A binder for this glyoxalase from the Terrabacteria group faces a surface of mixed chemistry. Small and nonpolar residues on helices and loops lie among acidic and basic side chains, so the problem is to cover the nonpolar parts while leaving the charged groups with water or a suitable partner.

The target sequence: MHRPRIQHVSIPRPPGPASADQARAFFTGVLGLPEKPVPASIASLDLVWFDVGDGTELHLFSEEPRDDSSGRHLCLEVDELDAVRARLVEAGYAPWDTTPIHNRPRFFCRDPFGNTIEYTTILGSYV

The starting design, a 64-residue minibinder: KREFSAILYGNTVYAFLRYNGYLYAIGRIRAEDGSPEELLKKAEEKFSSLSDEELEKVLKKYEF

Modelled complex:
């Protein structure tokens, strides 16, 4: 049996075209993820999809984000961690650091809708 | 079809190209250094004369 692979992650954004444009500005503009078409069969669900590479996708589904104290987040592996941090700061966001992980430098930052995203570069084994 | 757009987001103007249904970031400038209209004009000048093949190669360079 082949090990399953993550095909996509889905996170919320408020309904409507204004938040869709904010998603494009952030994920495509700041982070460089191309937006890809949503299939016609589900286009009525007010979705925005991004290409994260290697066939993996990030979906912004339409639901009012909730403010809970949950540690739920996704993590994006990036090649140039310091450059990503700088682009986020330039865009007016406030990345933060937390407990270090060996060979996995990282930081966290919120997206426009309050979702938490971790960014890391993998340098080797953490053990 | 090639559709150009630009938005001001925070203190930066971002230019985009929609091509074959995908939206790509194709440039940015600080808001103090230019307007959405100015960035769009430059982007249209740069990208409108490219063949589809040339365009596709350039768009691969705008990766994360």
């Amino acid at each position: 049996m082949h090990r399953p692979r993550i095909q996509h992650v889905s996170i919320p954004r408020p309904p409507g075209p204004a938040s869709a444009d904010q998603a494009r500005a952030f994920f495509t503009g700041v982070l460089g993820l191309p937006e890809k078409p949503v299939p016609a069969s589900i286009a009525s669900l007010d979705l925005v999809w991004f290409d994260v590479g290697d066939g993996t996708e990030l979906h912004l589904f339409s639901e009012e984000p909730r403010d809970d104290s949950s540690g739920r987040h996704l993590c994006l592996e990036v090649d140039e961690l310091d450059a990503v941090r700088a682009r986020l700061v330039e865009a007016g966001y406030a990345p933060w650091d937390t407990t270090p992980i060996h060979n996995r430098p990282r930081f966290f930052c919120r997206d426009p809708f309050g979702n938490t995203i971790e960014y890391t570069t993998i340098l080797g084994s953490y053990v | 079809k090639r559709e150009f757009s630009a938005i001001l987001y925070g203190n930066t103007v971002y230019a985009f190209l929609r091509y074959n249904g995908y939206l790509y970031a194709i440039g940015r400038i600080r808001a103090e250094d230019g307007s959405p209209e100015e960035l769009l004009k430059k982007a249209e000048e740069k990208f409108s004369s490219l063949s589809d093949e040339e365009l596709e190669k350039v768009l691969k360079k705008y990766e994360f």

All structures and changes in binding described here are computed, and none has been confirmed by measurement.

The starting design meets the target mainly through three strands. Binder Tyr9, Tyr14 and Phe16 cover the helical stretch from target Ala25 to Val30, while binder residues 22 to 24 run beside the loop from target Pro34 to Pro37. Each round edits the template, the best design so far.

Round 1 is Tyr22Met/Leu23Phe/Tyr24Arg, and its predicted effect on target engagement is a large reduction. In the template, these third-strand residues rest against target Lys36 and Pro37, Arg24, and Pro34, respectively, and the Leu23 backbone hydrogen-bonds to that of target Glu35. The variant cannot be placed reliably on the target. Losing aromatic rings that lie against prolines is a plausible cost, but the edits cannot be separated.

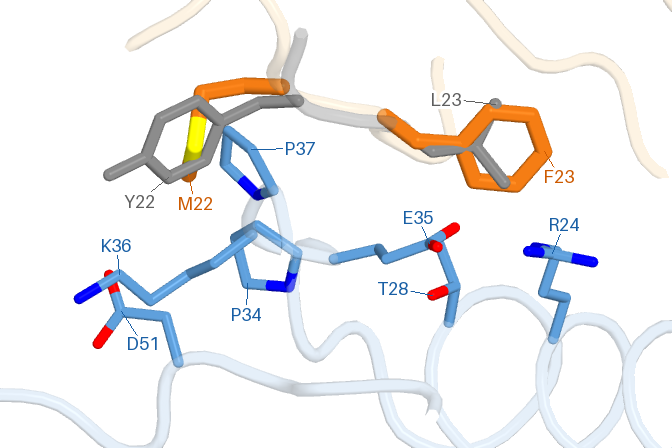
Binder edits Leu23Phe and Tyr22Met near target Arg24 and Pro34 to Pro37, with old side chains gray, new ones orange and target residues blue. Here and below, any dashes link polar atoms that lie close in one sampled model; some don't hold up in repeat predictions, and the text doesn't count them.

In round 2, judged against the template, Leu23Lys confers greatly diminished predicted binding. No dependable pose emerges. Lysine could still make the backbone bond to target Glu35, so the side chain is the likely trouble: it brings a positive charge to where leucine lies against target Arg24.

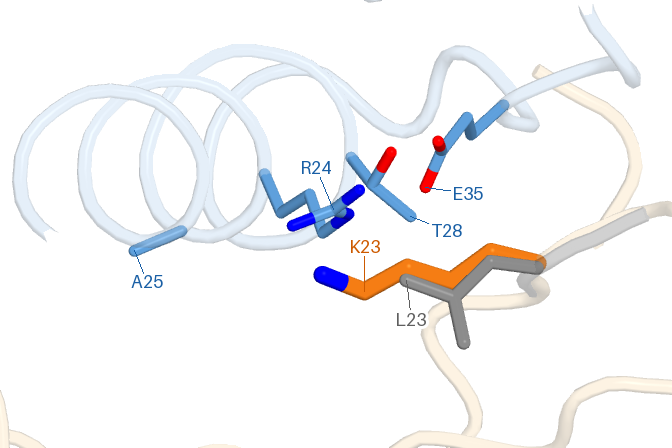
Leu23Lys, laid onto the earlier pose, with target Arg24, Ala25, Thr28 and Glu35.

The Ile7Arg/Glu63Met variant of round 3 gains predicted affinity and becomes the template. On the first strand, Ile7 only grazes target Asp21 and Ala25, whereas the longer arginine packs against both and hydrogen-bonds to the Asp21 backbone. Near the binder's C-terminus, Glu63 brushes target Gly32, and methionine finds no stable contact in this model. The new arginine contacts, the removal of a negative charge, or both could be responsible.

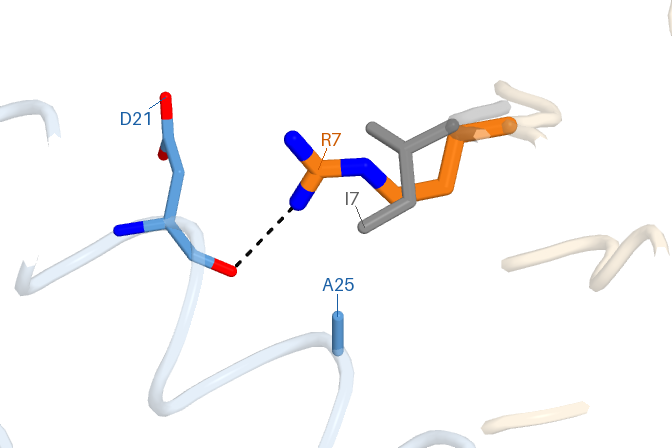
Ile7Arg with target Asp21 and Ala25.

For round 4, modeling suggests that upon Leu23Pro the binder loses much of its affinity. Leucine now touches target Thr28 as well as Arg24, while the proline variant has no credible pose. Proline lacks an amide hydrogen and fits poorly in strands, so it probably disrupts the backbone pairing with target Glu35.

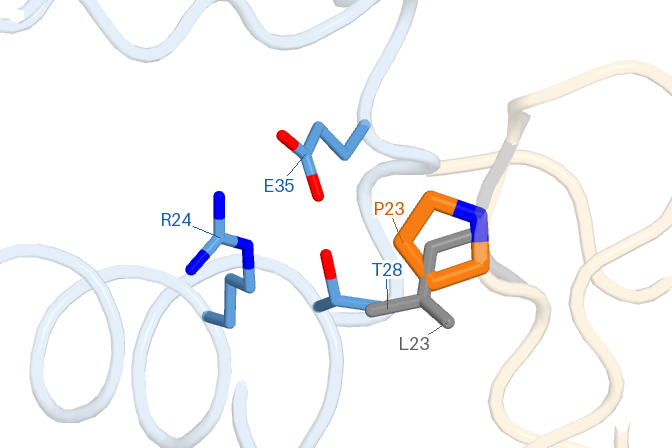
Leu23Pro, laid onto the earlier pose, with target Arg24, Thr28 and Glu35.

Relative to the template, Arg18Ile/Leu23Met/Arg28Met in round 5 seems to strongly disfavor the modeled complex. The edits remove salt bridges from binder Arg18 to target Glu35 and from binder Arg28 to target Glu90, and they replace the leucine too. The pose becomes uncertain. Each arginine sits near a target arginine, but any relief of that repulsion evidently does not offset the combined losses.

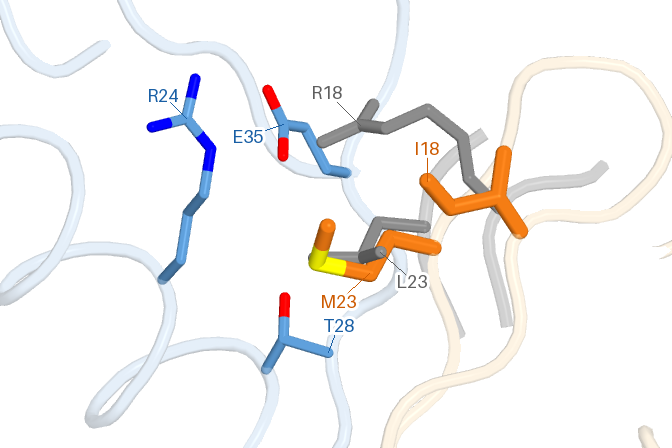
Leu23Met and Arg18Ile with target Arg24, Thr28 and Glu35.

Round 6 sets Phe64Leu against the template, and the two are predicted to bind about equally. The terminal phenylalanine lies on target Leu31, Gly32 and Arg87, while leucine makes no lasting contact. That packing apparently adds little, perhaps because the chain end is mobile. The template is unchanged.

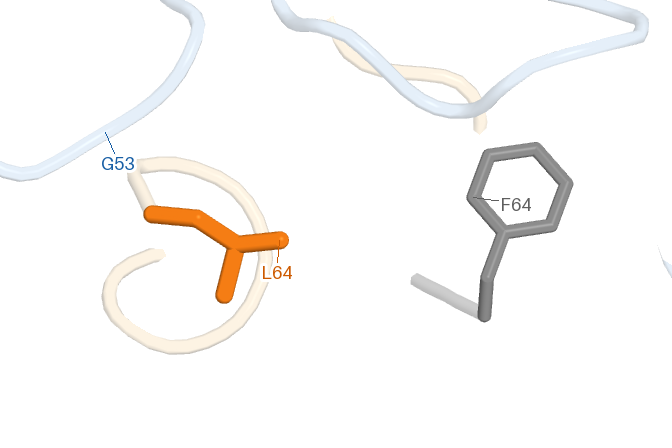
Phe64Leu near target Gly53, with the old binder laid onto the new pose.

Round 7 is Arg7Lys/Leu8Arg/Leu23Thr, and computed target engagement falls. Lys7 trades arginine's packing and backbone bond for a salt bridge with target Asp21, and position 8 has no steady contact either way. Thr23 keeps the backbone bond to target Glu35 but no longer packs on Arg24 and Thr28. Binder Tyr14 and Phe16 also slip off target Val30 and Gly29, respectively. Thinner packing may explain the decline, though no single edit can be blamed.

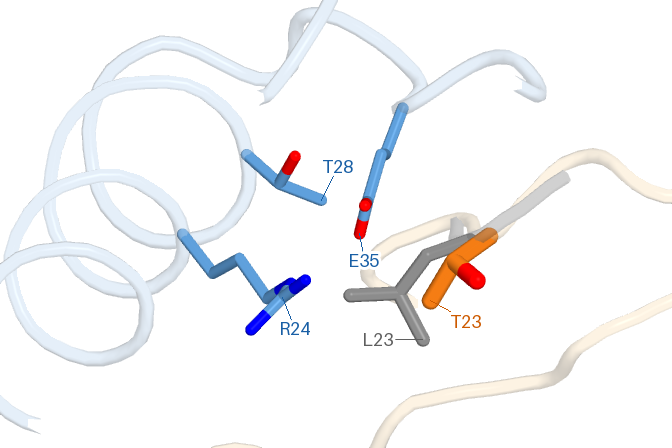
Leu23Thr with target Arg24, Thr28 and Glu35.

In round 8, Tyr14Phe confers essentially no change in predicted binding. Either ring on the second strand covers target Gly29 and Val30, which suggests that the hydroxyl is dispensable. The template keeps its tyrosine.

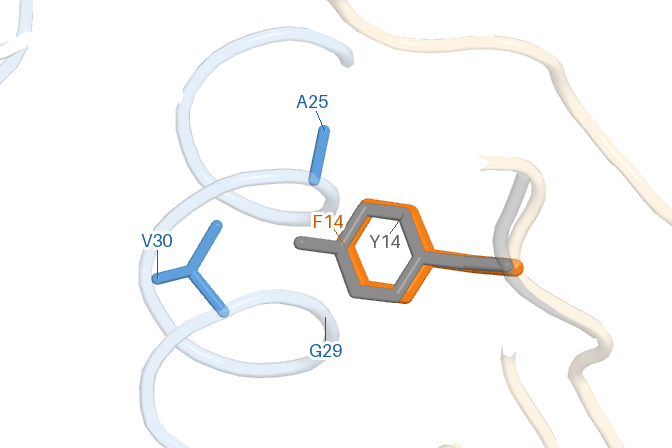
Tyr14Phe with target Ala25, Gly29 and Val30.

The Tyr14Phe/Ala25Val/Ile26Val variant of round 9 gains predicted affinity, and all three edits are carried forward. Phe14 keeps the same contacts, and position 26 stays off the target. Where binder Ala25 reaches only target Thr28, valine also covers Gly29, whose lack of a side chain leaves room for a branched neighbor. Binder Arg28 gains a hydrogen bond to the Gly29 backbone and loses its Glu90 salt bridge, while Arg7 stops packing on target Asp21. Since Tyr14Phe alone is neutral, Val25 is the likeliest contributor, although it is not tested separately.

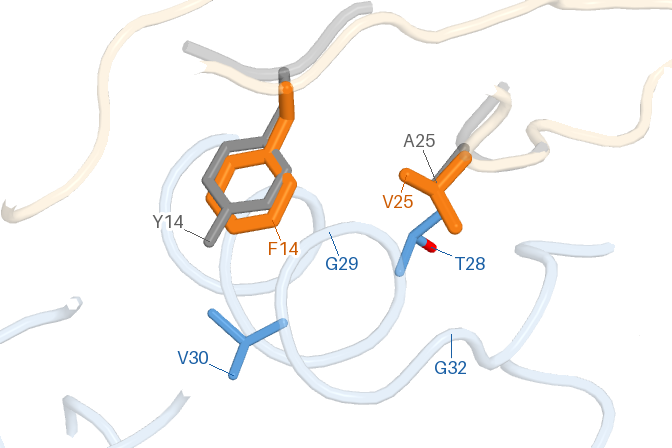
Tyr14Phe and Ala25Val with target Thr28, Gly29, Val30 and Gly32.

For round 10, modeling suggests a large loss of affinity upon Arg18Pro. No trustworthy pose remains. Proline removes the salt bridge to target Glu35 and probably distorts the binder's second strand, so the result may reflect charge, fold or both.

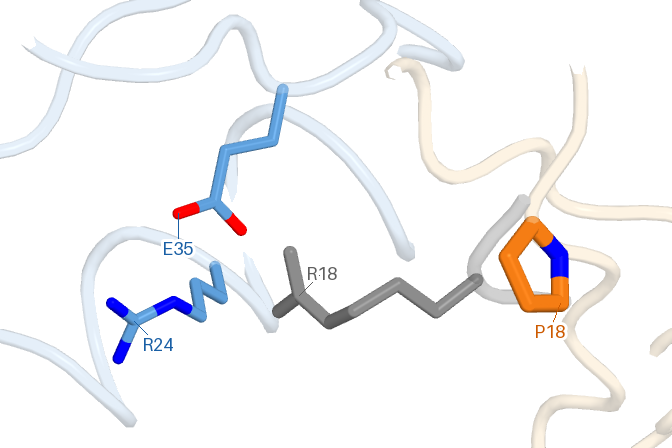
Arg18Pro with target Arg24 and Glu35.

Relative to the template, Thr12Leu in round 11 seems to favor the modeled complex, and it is adopted. Threonine, on the second strand, scarcely reaches target Glu90. Leucine packs against Arg87, Glu90 and Ala91 on a second target helix. Arginine and glutamate have nonpolar stems beneath their charged tips, and together with alanine these probably make a good seat for a longer hydrophobic side chain.

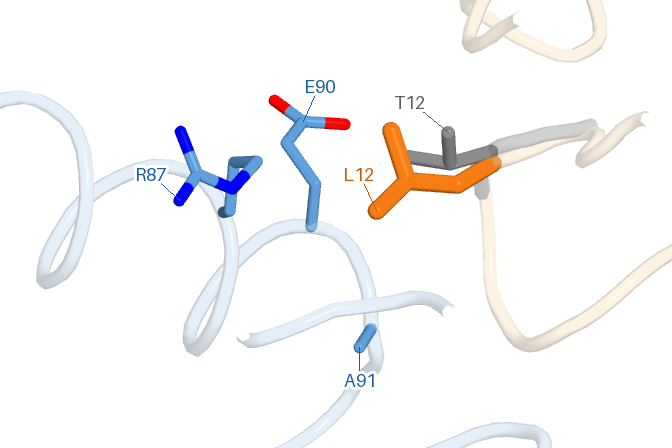
Thr12Leu with target Arg87, Glu90 and Ala91.

Round 12 sets Tyr22Lys against the template, and the variant is predicted to bind far more weakly. Lysine still touches target Lys36 and gains a salt bridge to Asp51, but it gives up tyrosine's contact with Pro37. An exposed ion pair seems a poor substitute for a ring against proline. Elsewhere, binder Arg7 regains its bond to the target Asp21 backbone, and binder Arg28 loses one that the template makes to the target Val30 backbone.

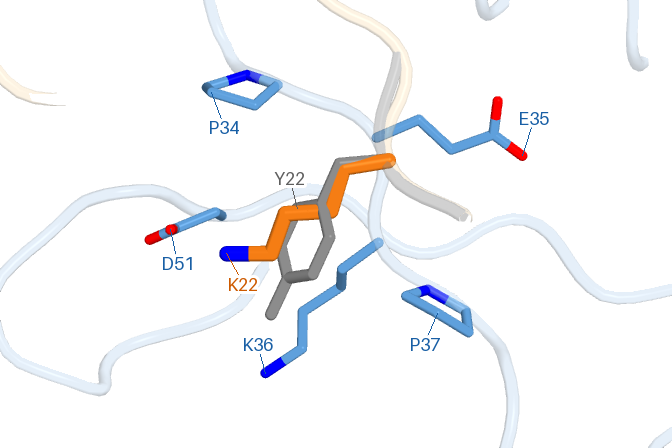
Tyr22Lys with target Pro34 to Pro37 and Asp51.

Round 13 applies Phe64Leu to the current template, and predicted engagement is comparable. Phenylalanine here rests on target Leu33, and leucine moves to Val52. A change of partners at no evident cost again suggests a loosely held terminus. Phe64 stays.

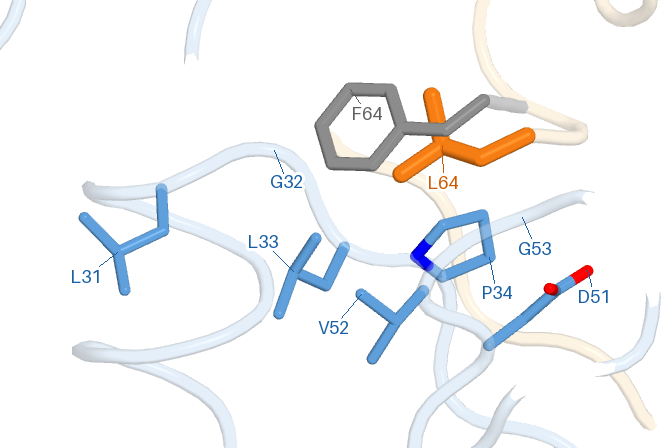
Phe64Leu with target Leu31 to Pro34 and Asp51 to Gly53.

In round 14, Val25Ser/Met63Glu confers sharply diminished predicted binding. The small, polar serine keeps target Thr28 but uncovers Gly29. Met63, which in this template packs against target Pro34, gives way to a glutamate that only skims Gly32. The bond from binder Arg28 to target Val30 also goes. Both edits give up nonpolar contact, and this round cannot apportion the cost.

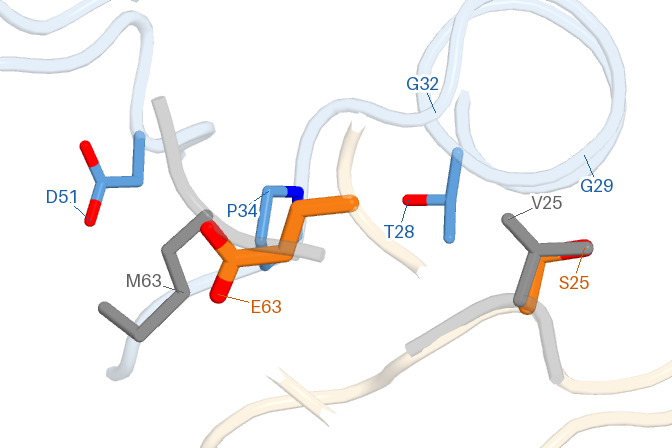
Val25Ser and Met63Glu with target Thr28, Gly29, Gly32, Pro34 and Asp51.

The Asn11Arg/Tyr22Ile/Phe64Leu variant of round 15 loses predicted affinity. In the loop between the first two strands, Arg11 keeps asparagine's backbone bond to target Glu90 and adds packing there. Ile22 only brushes the target loop where tyrosine packs on Lys36 and Pro37, and Leu64 makes only glancing contacts. Since Phe64Leu alone is neutral and Tyr22Lys is costly, suspicion falls on the missing ring at position 22.

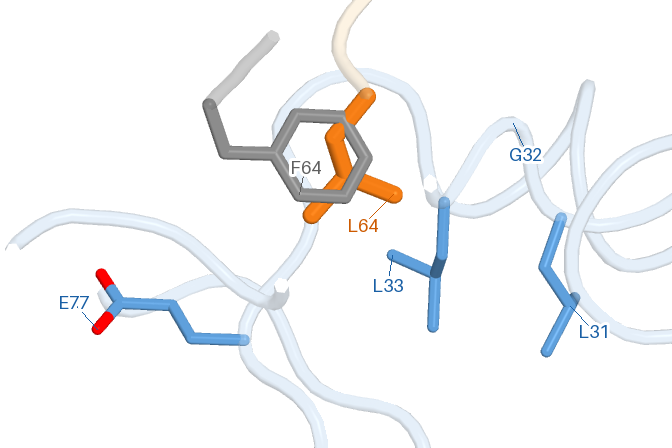
Phe64Leu with target Leu31, Gly32, Leu33 and Glu77, the old binder laid onto the new pose.

For round 16, modeling suggests that the binder retains its affinity upon Tyr62Phe. This tyrosine, on the binder's second helix, only grazes target Gly32 and Pro34, and phenylalanine makes no persistent contact. There seems little to lose here, and the template stands.

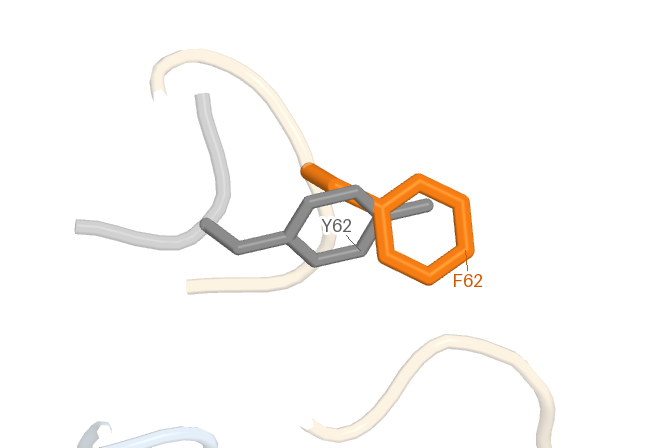
Tyr62Phe, with no target residue close enough to be drawn.

Relative to the template, Val25His/Phe64Trp in round 17 seems to disfavor the modeled complex. Tryptophan leaves target Leu33 for a broader patch of Leu31, Val78, Val84 and Arg87. Histidine, larger and more polar than valine, keeps target Thr28 but loses Gly29, and the Arg28 bond to target Val30 is again absent. Extra packing at the terminus may not make up for a poorer central fit, though neither edit is isolated.

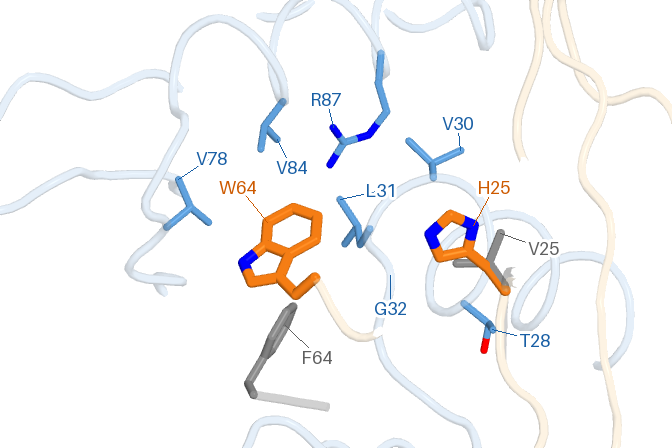
Phe64Trp and Val25His with target Thr28, Val30, Leu31, Val78, Val84 and Arg87, the old binder laid onto the new pose.

Round 18 sets Phe14Gln/Val25Asn against the template, and the variant is predicted to bind more weakly. Gln14 hydrogen-bonds to the backbone of target Ala25 and still touches Gly29, but leaves Val30. Asn25 keeps valine's contacts with target Thr28 and Gly29, so touching these residues is apparently not enough. Burying polar amides on this patch probably costs more in lost hydration than the new bond repays.

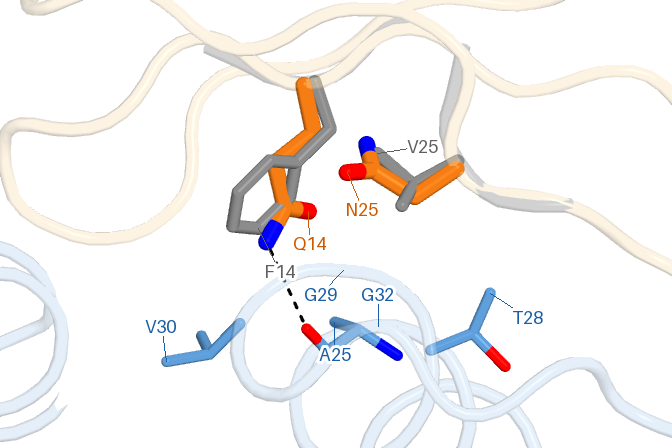
Phe14Gln and Val25Asn with target Ala25, Thr28, Gly29, Val30 and Gly32.

Round 19 is Met63Glu alone, and predicted engagement drops steeply. The packing on target Pro34 disappears, and the glutamate lies near target Asp79, where repulsion is likely. This edit could by itself account for round 14, and it suggests that Met63 contributes in round 3. The Arg28 bond to target Val30 is lost too, but it vanishes after such varied edits that it explains little about any one of them.

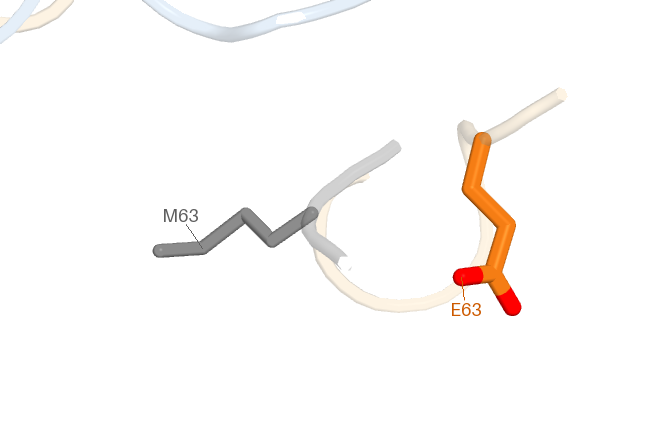
Met63Glu, the old binder laid onto the new pose, with no target residue close enough to be drawn.

The best design overall is the template from round 11, carrying Ile7Arg/Thr12Leu/Tyr14Phe/Ala25Val/Ile26Val/Glu63Met. It is predicted to bind far better than the starting design, and its interface is modeled with confidence.

The final sequence: KREFSARLYGNLVFAFLRYNGYLYVVGRIRAEDGSPEELLKKAEEKFSSLSDEELEKVLKKYMF

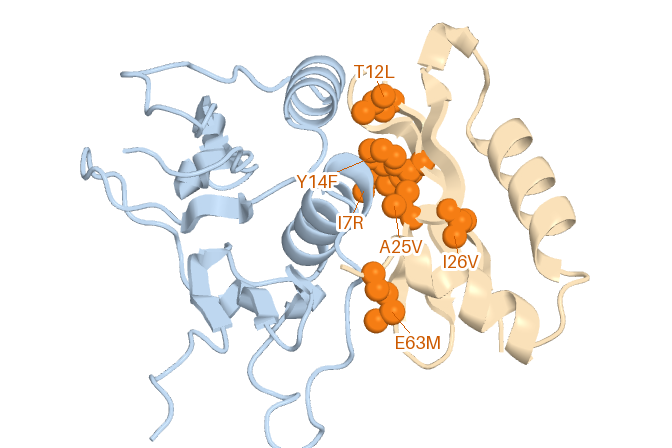
The final complex, with the target pale blue, the binder pale orange and side chains that differ from the start as orange spheres.

The predictions favor nonpolar cover over the target helix around Thr28, Gly29 and Val30, supplied by an aromatic ring at binder position 14 and a compact valine at 25, alongside the unedited Tyr9 and Phe16. Along the target's Pro34 to Pro37 loop, they favor tyrosine at binder position 22, leucine at 23 with its backbone paired to Glu35, and methionine at 63. Leucine at binder position 12 extends the packing to target Arg87, Glu90 and Ala91.

Charged groups appear best placed around this core, with binder Arg18 paired to target Glu35, Arg30 paired to target Glu90, Arg28 reaching the target backbone, and Arg7 against target Ala25. Binder positions 62 and 64 tolerate conservative changes. The predictions argue against proline at binder positions 18 and 23, lysine at 22 or 23, and glutamate at 63. Less directly, they also argue against polar side chains at 14 and 25, and against giving up close packing for a new salt bridge or hydrogen bond.